# Reading side-chain substitutions in a minibinder against a PemK/MazF family toxin

The target is a type II toxin-antitoxin system PemK/MazF family toxin from Actinomycetes, possibly a single domain of the protein.

Target sequence: MRTPVRGEVYFVDLGAELGRKPFAVVSNNHRNRNLSTVLAVRITTTNRNTHIETVVPLGSDCGPLAGWVLCDDVEKLWRDELTAPAGALGPYTMAAVNAGLRAALAL

Starting minibinder, 87 residues: LVDSNQTPAQTFERVFKEALEAKGLGEIDSPEKAWKAPEVLWDTFDKIAAEFEKMGLPPAAFAELREAIKKSRGIIRKKYIDIKAAQ

Here is the predicted structure of the unmutated complex.
């Protein structure tokens, strides 16, 4: 099974009511290789708070992906739930996500 | 912790509900509560899984436990999303 890499995006099934939602892996790659879970943040196309540091718009460096990364919306997922690849965040978007995570976690 | 008259899913649901109530999270009606609930969920999973391992239960029991936690995770995620959208 391929190990998820930080910055990769996957659709993950959240159950009948929410369905499948895209998540960007944000846990470090050492953890991703060695533990059965990853930490990821949700991507949404329905955002009402566009000028908050924890809400990061997907840039042109993210290919066809659209929406916003919600850096305060962290989820623990089993690594083997990441079976439906949806692309990856580019380096400029990831830099903004790093800043958003620092803000959300008071780091 | 484990009751032989309950399925793995029933065990998780009972223990999770009790753990939530013990922490004042019986009703998740604020973003703060919704943010705290995942810690209780994963702690509950770990405790039950460890007991299942001590009991030597088969993989099917762990699979059912895992499906129950995924369902509860979705419910909590939905509440968090809905509460945040209402603010």
């Amino acid at each position: 099974m391929r190990t998820p890499v930080r910055g990769e995006v996957y659709f993950v099934d959240l159950g009948a009511e929410l369905g499948r939602k895209p998540f960007a892996v944000v846990s470090n790659n050492h953890r991703n290789r060695n533990l059965s879970t990853v930490l990821a943040v949700r991507i949404t196309t329905t955002n009402r708070n566009t000028h908050i540091e924890t809400v990061v718009p997907l840039g042109s460096d993210c290919g066809p992906l659209a929406g916003w990364v919600l850096c305060d919306d962290v989820e623990k997922l089993w690594r083997d739930e990441l079976t439906a690849p949806a692309g990856a965040l580019g380096p400029y978007t990831m830099a903004a996500v790093n800043a958003g995570l620092r803000a959300a976690l008071a780091l | 912790l484990v009751d032989s008259n309950q399925t793995p899913a029933q065990t998780f649901e009972r223990v999770f509900k009790e753990a939530l109530e013990a922490k004042g999270l019986g009703e998740i009606d604020s973003p703060e509560k919704a943010w705290k609930a995942p810690e209780v969920l994963w702690d509950t999973f770990d405790k039950i899984a460890a007991e299942f391992e001590k009991m030597g239960l088969p993989p099917a029991a762990f699979a059912e436990l895992r499906e129950a936690i995924k369902k509860s995770r979705g419910i909590i995620r939905k509440k968090y999303i809905d509460i945040k959208a209402a603010q």

The site centers on a target strand running from V74 to W78, with acidic residues at both ends: D72 and D73 in a loop, and D80 and E81 in a helix. Target E17, L18, T37 and R42 line the edges. The binder covers this surface with helix 2, which carries W35, W42 and F45, and with helix 3, which contacts the target from R66 to A85.

All structures and changes in binding described here are predictions, and none has been measured. Each candidate makes one substitution in the parent sequence, the best design up to that point, and is compared with it. Substitutions always refer to the binder.

## The central strand and its acidic neighbors

The first candidate carries R73Q. Binder R73, on helix 3, lies against target E75, hydrogen-bonds to the backbone of target K76 and forms a salt bridge with target E81. Predicted binding is far weaker, and the parent sequence stays. No reliable bound arrangement emerges, so there are no new contacts to inspect. Glutamine is shorter than arginine and neutral, which probably makes it a poor partner for these glutamates.

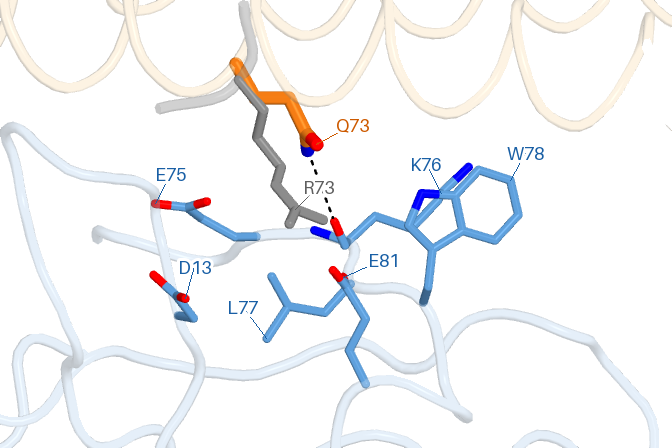
R73Q near target E75, K76 and E81, with the old side chain in gray, the new one in orange and target residues in blue. The close-ups each come from a single predicted structure, whose polar contacts are dashed; a bond that most other predictions lack is treated as absent in the text.

P38K replaces a helix 2 proline that has no consistent contact with the target. This candidate scores far above the parent sequence, and K38 is carried forward. The lysine forms a salt bridge with target E75 and a hydrogen bond to the backbone of target V74. Nearby contacts shift too, with binder Y80 gaining a hydrogen bond to the backbone of target D72. The added charge pairing is a likely cause, although removing a proline may also help the helix, and this substitution cannot separate the two effects.

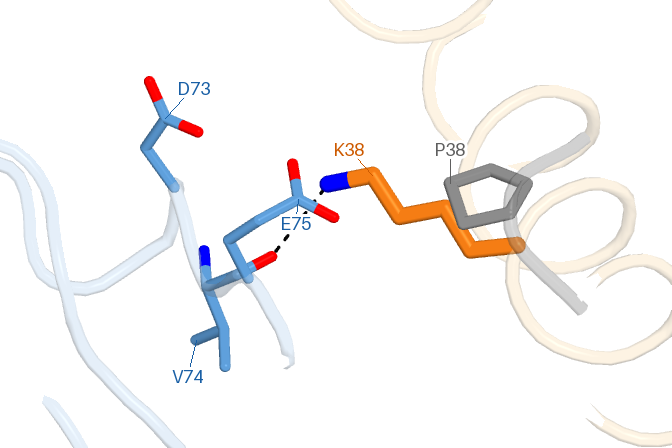
P38K beside target D73, V74 and E75.

R73D reverses the charge of the arginine that touches target E75, K76 and E81. Predicted affinity decreases sharply, and R73 is retained. The model cannot place this binder on the target with confidence. A short acidic side chain would presumably give up the arginine's bonds while also repelling the target's glutamates.

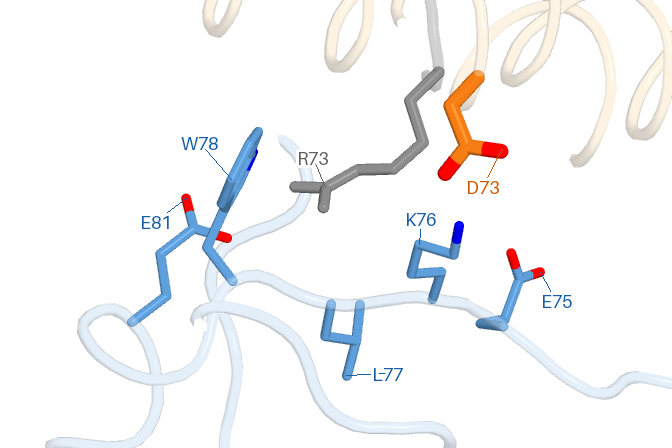
R73D with target E75, K76, W78 and E81.

One helical turn along, R77K changes an arginine that rests against target L14, L18 and F23 and forms salt bridges with target D73 and E75. It also sits close to the positive charge of target R42. Predicted binding is stronger, so K77 joins K38 in the parent sequence. The lysine preserves the salt bridges and lies against target L18 and E75, without the close approach to R42. Binder I81 also gains contact with target L18. The slimmer cation may satisfy the acidic residues with less repulsion.

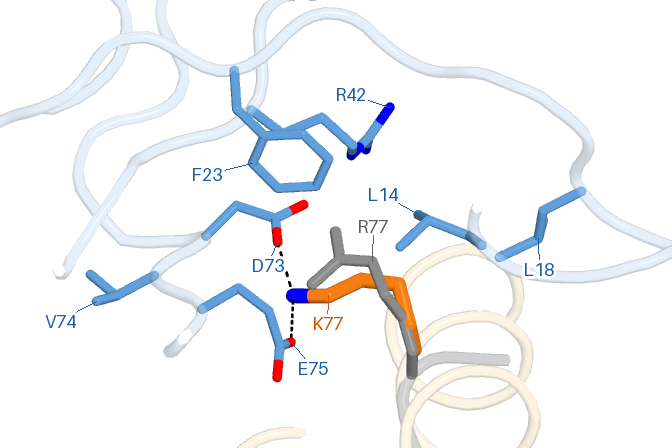
R77K among target L14, L18, F23, R42, D73 and E75.

## Helix 3 against target W78, E81 and the E17 loop

In R66W, tryptophan replaces an arginine that lies on target W78 and pairs with target D80. The candidate scores far below the parent sequence and is dropped. Tryptophan still touches target W78, but the salt bridge is gone. Binder K70 also loses target W78, and binder R73 loses its contacts with target E75 and the K76 backbone. The cost seems to combine a missing charge with a bulky ring that unsettles its neighbors.

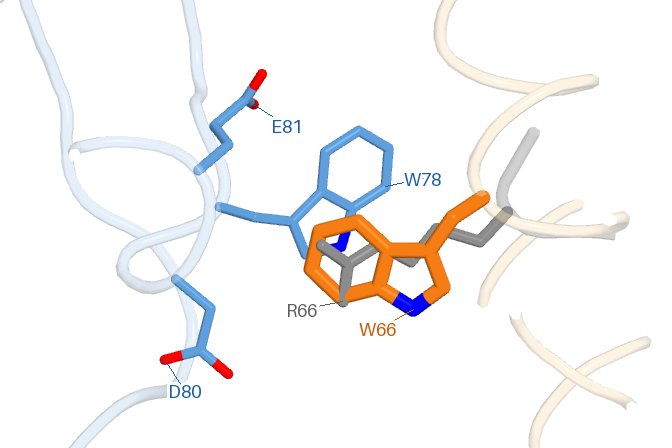
R66W next to target W78, D80 and E81.

K78M alters a binder lysine that leans on target loop residues E17 and L18 and forms a salt bridge with E17. Predicted affinity is essentially unchanged, and the parent sequence keeps its lysine. Methionine touches the same residues without the charge pair. That salt bridge appears to add little, as is common where water competes for charged groups.

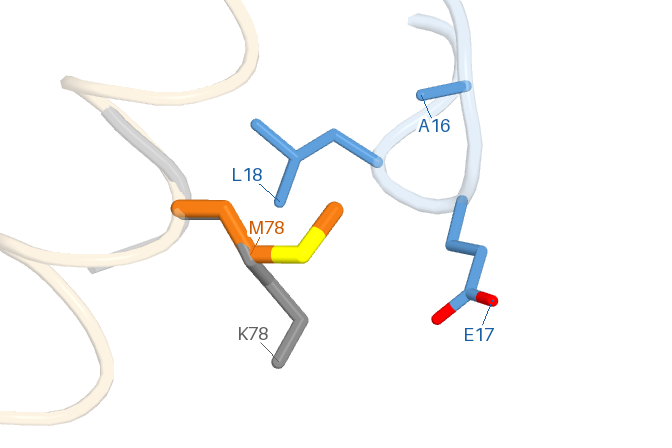
K78M alongside target A16, E17 and L18.

With R73V, a small branched side chain takes the place of the arginine spanning target E75, the K76 backbone and E81. Predicted binding is much weaker, so the substitution is discarded. Valine retains only the contact with target E75. Binder R66 now pairs with target E81, but binder E67 comes close to that same negative charge, and binder W35, W42 and I69 each lose some packing. Nonpolar contact alone apparently cannot replace the arginine's polar bonds.

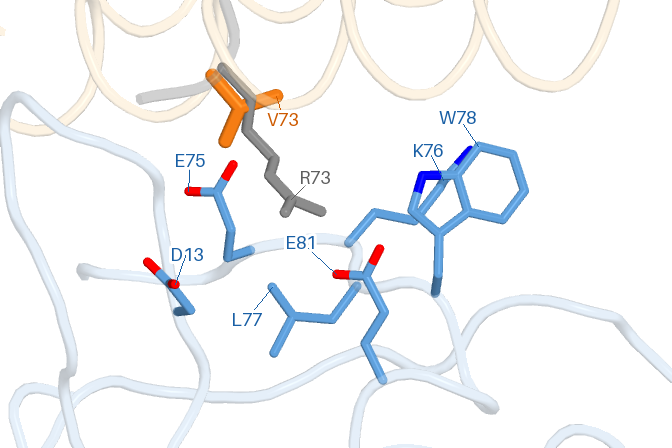
R73V facing target E75, K76 and E81.

K70E puts an acid where a binder lysine rests on target W78. Predicted affinity decreases, and K70 stays. The glutamate still touches that tryptophan and even hydrogen-bonds to it, but it lies near target E81, and binder I69 loses its contact with the ring. Repulsion between like charges probably outweighs the new hydrogen bond.

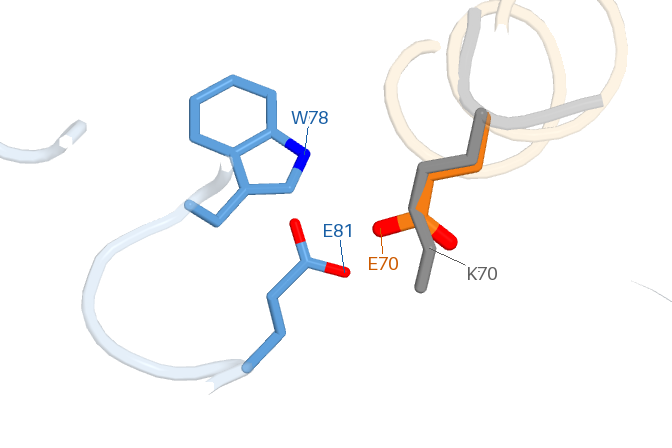
K70E with target W78 and E81.

## From target D72 to W78

Y80K exchanges a helix 3 tyrosine that hydrogen-bonds to the backbone and side chain of target D72 and sits against target D73. The candidate scores about level with the parent sequence and is not adopted. Lysine keeps the backbone hydrogen bond and forms a salt bridge with target D73. This looks like an even trade of aromatic packing for charge pairing.

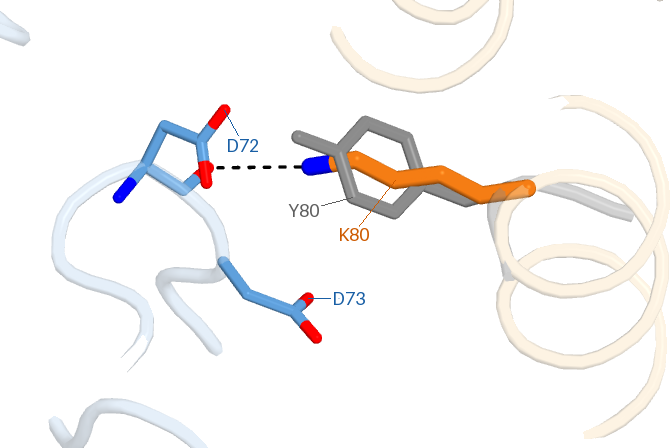
Y80K at target D72 and D73.

I69W enlarges a binder isoleucine that touches target W78. Predicted binding hardly moves, leaving the parent sequence as it is. The new ring also meets target W78, while binder K70 loses that contact. Binder R73 gives up target E75 and the K76 backbone for a hydrogen bond to the backbone of target D13. The extra bulk seems to rearrange the interface for no net benefit.

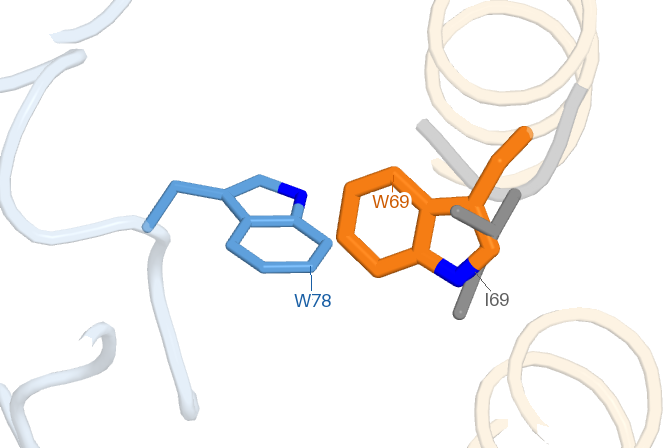
I69W beside target W78.

On helix 2, W42Y swaps one aromatic residue for another where tryptophan covers target T37, K76 and W78. There is a large decrease in predicted affinity, and W42 remains. Tyrosine lies against target K76 and hydrogen-bonds to its backbone, but no longer packs against T37 or W78. Binder R73 loses its own hydrogen bond to that backbone. The breadth of tryptophan's fused rings probably matters more here than aromatic character alone.

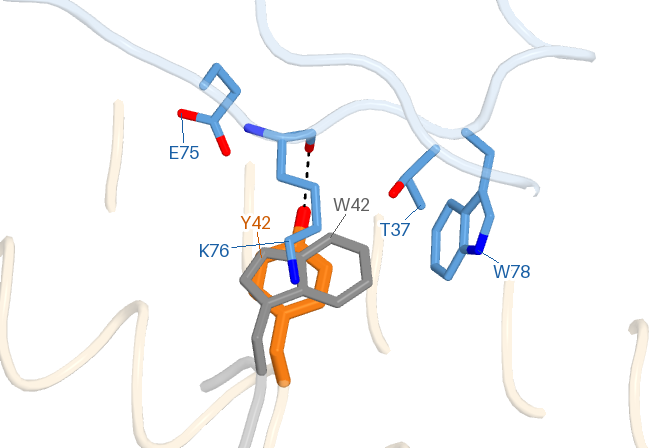
W42Y near target T37, K76 and W78.

R73H places histidine at the position where arginine contacts target E75, the K76 backbone and E81. It scores far below the parent sequence and is set aside. Histidine hydrogen-bonds to target E75 but makes neither the backbone bond nor the salt bridge. Binder R66 and K70 pair with target E81 instead, evidently without making up the loss. Like the other replacements at this position, histidine lacks arginine's combination of reach and dependable positive charge, which is the likely common explanation.

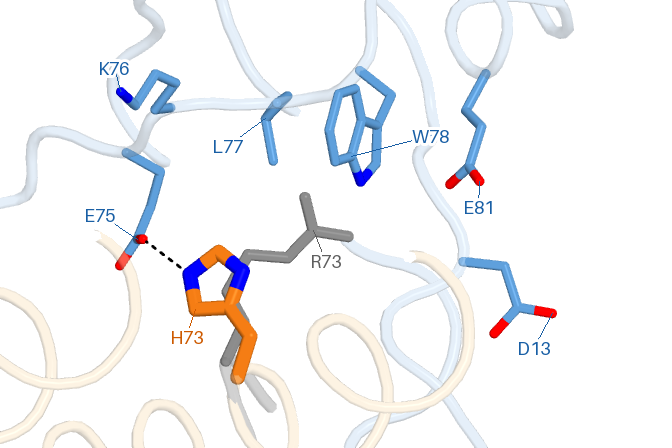
R73H shown with target E75, K76 and E81.

I81E introduces an acid where binder isoleucine nestles against target L18 and R42. Predicted binding is weaker, and the isoleucine is kept. The new glutamate forms a salt bridge with target R42, yet loses target L18 and approaches the negative charge of target D73. The charge pair probably fails to repay the lost packing and added repulsion, a reason to check every neighbor of a new charge.

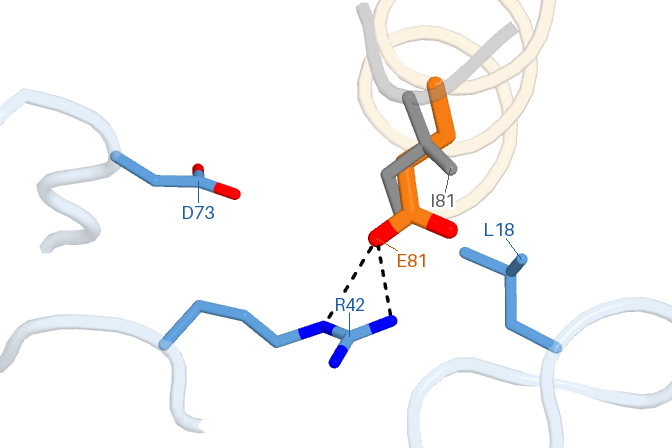
I81E among target L18, R42 and D73.

W42D replaces the tryptophan lying across target T37, K76 and W78 with a short acid. Predicted affinity decreases greatly, so the parent sequence stands. Aspartate only grazes target K76, and binder R73 and Y80 lose their hydrogen bonds to the target. Although an acid might seem suited to a nearby lysine, it apparently cannot substitute for a broad packing surface.

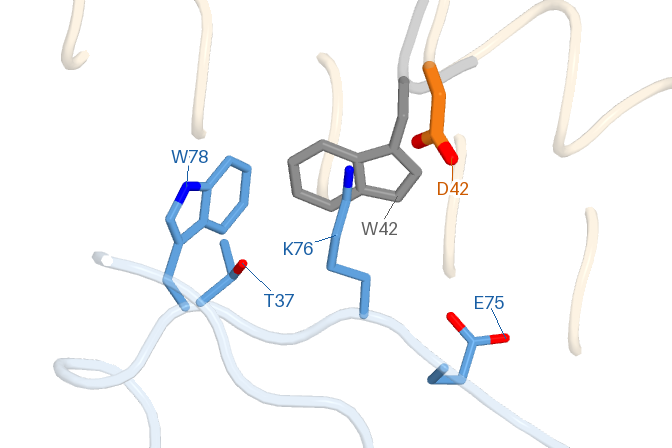
W42D opposite target T37, K76 and W78.

W42Q puts a neutral polar side chain in place of that same tryptophan over target T37, K76 and W78. This candidate also scores far below the parent sequence and is not kept. Glutamine makes only marginal contact with target K76, while binder W35, I69 and R73 lose packing. Since aromatic, acidic and neutral polar replacements all fare poorly, loss of the large ring system is the simplest inference.

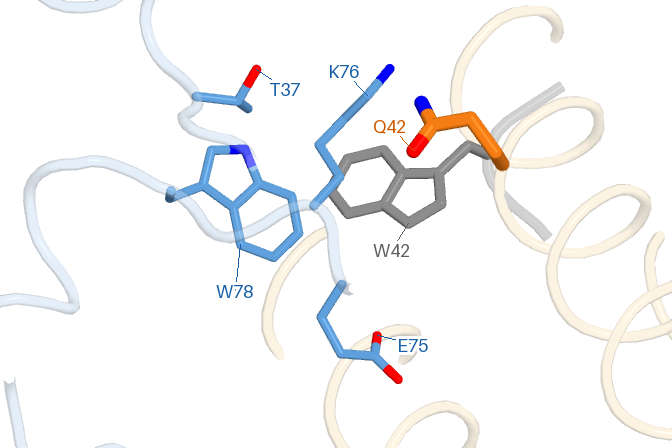
W42Q with target T37, K76 and W78.

## The target's loops, binder helix 1 and the W78 patch

K78A trims the binder lysine that touches target L18 and pairs with target E17. Predicted binding is about the same, and the substitution is not carried forward. Alanine keeps only the contact with target L18. Elsewhere, binder K77 gains a hydrogen bond to the backbone of target V74, and binder D82 comes near the like charge of target E17. Together with K78M, this suggests that neither length nor charge is critical here.

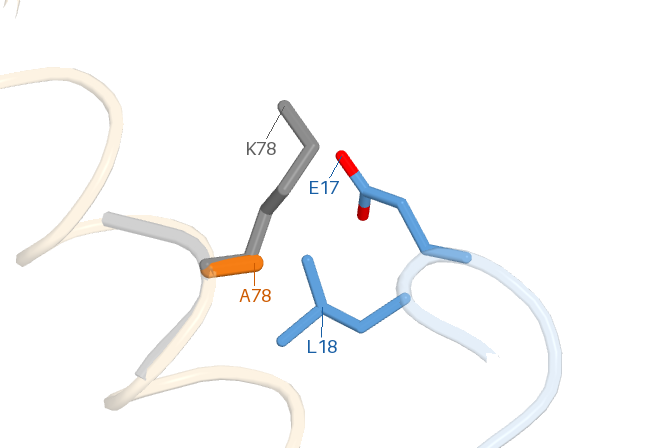
K78A next to target E17 and L18.

K23N changes a helix 1 lysine that makes no lasting contact with the target. Predicted affinity holds roughly steady, and the parent sequence is unchanged. Asparagine does not engage the target either, as expected for a position outside the interface.

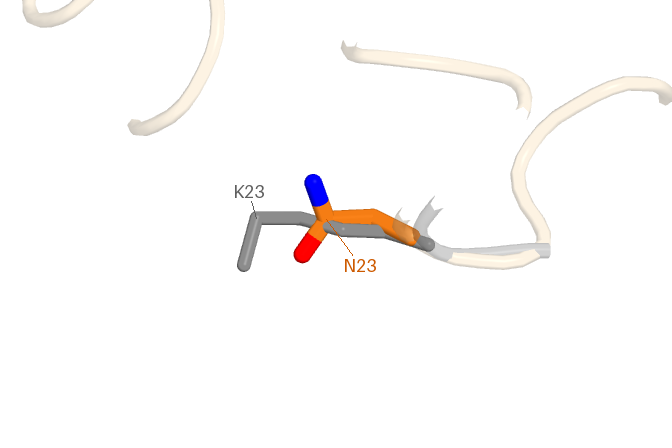
K23N, with no target residue close enough to be drawn.

Y80H substitutes a smaller ring for the tyrosine that hydrogen-bonds to target D72 and rests on target D73. The candidate scores below the parent sequence, so Y80 stays. Histidine has no persistent contact with the target, and binder W42 loses target T37. Tyrosine and lysine both reach the backbone of target D72, which suggests that histidine is too short for the job.

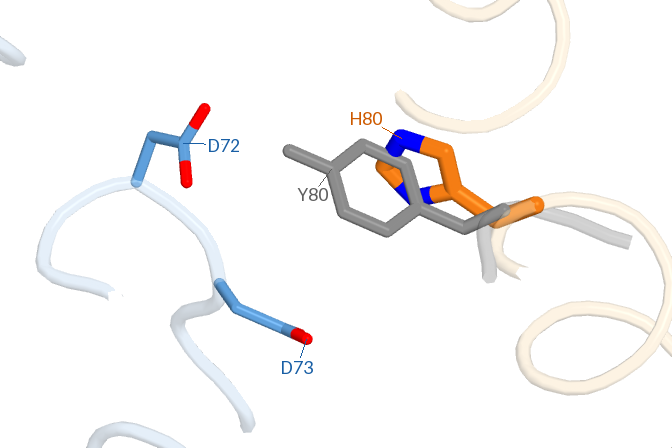
Y80H near target D72 and D73.

I69V shortens by one carbon the binder isoleucine that lies against target W78. Predicted affinity increases, and V69 enters the parent sequence. Valine touches the same tryptophan, so the contacts do not explain the gain. Nor is there a simple trend with size, since I69W makes little difference.

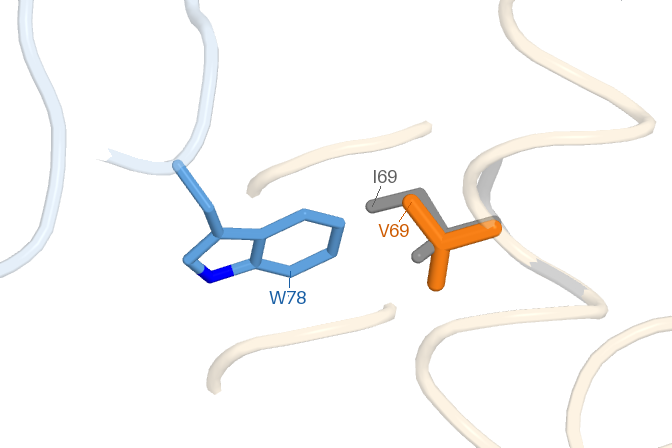
I69V against target W78.

## What the target wants from a binder

The best design combines P38K, I69V and R77K. Its predicted binding is far stronger than that of the starting design, and its interface is modelled with confidence.

Final sequence: LVDSNQTPAQTFERVFKEALEAKGLGEIDSPEKAWKAKEVLWDTFDKIAAEFEKMGLPPAAFAELREAVKKSRGIIKKKYIDIKAAQ

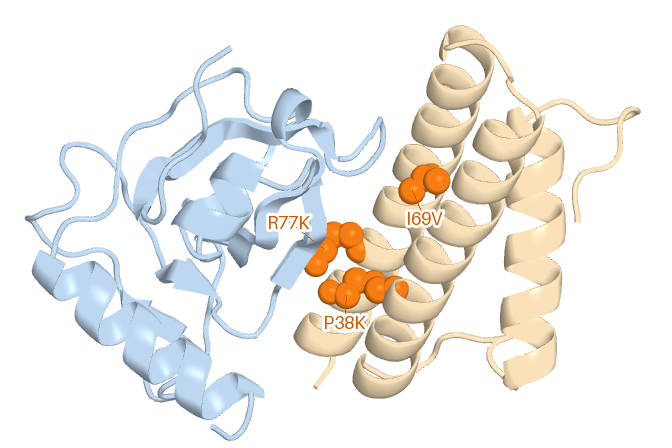
The whole final complex, with the target in pale blue, the binder in pale orange and the side chains from P38K, I69V and R77K as orange spheres.

The predictions favor a binder anchored by W42, R66 and R73. Tryptophan at 42 supplies a broad surface across target T37, K76 and W78. Arginine at 66 lies on target W78 while pairing with D80, and arginine at 73 links target E75, the K76 backbone and E81. Every replacement tried at these positions greatly weakens predicted binding, although position 66 is tested only with tryptophan.

Around these anchors, the predictions favor positive side chains facing the target's acids: lysine over proline at binder position 38, over arginine at 77 and over glutamate at 70. Compact valine is preferred at binder position 69, and nonpolar isoleucine over glutamate at 81. Binder position 80 appears to need a hydrogen-bond donor long enough to reach target D72, such as tyrosine or lysine, while binder positions 23 and 78 tolerate the substitutions tried.

The changes to avoid, on these predictions, are acidic residues near target D73, E75 and E81, smaller side chains at binder positions 42 and 73, and a bulky neutral ring at binder position 66.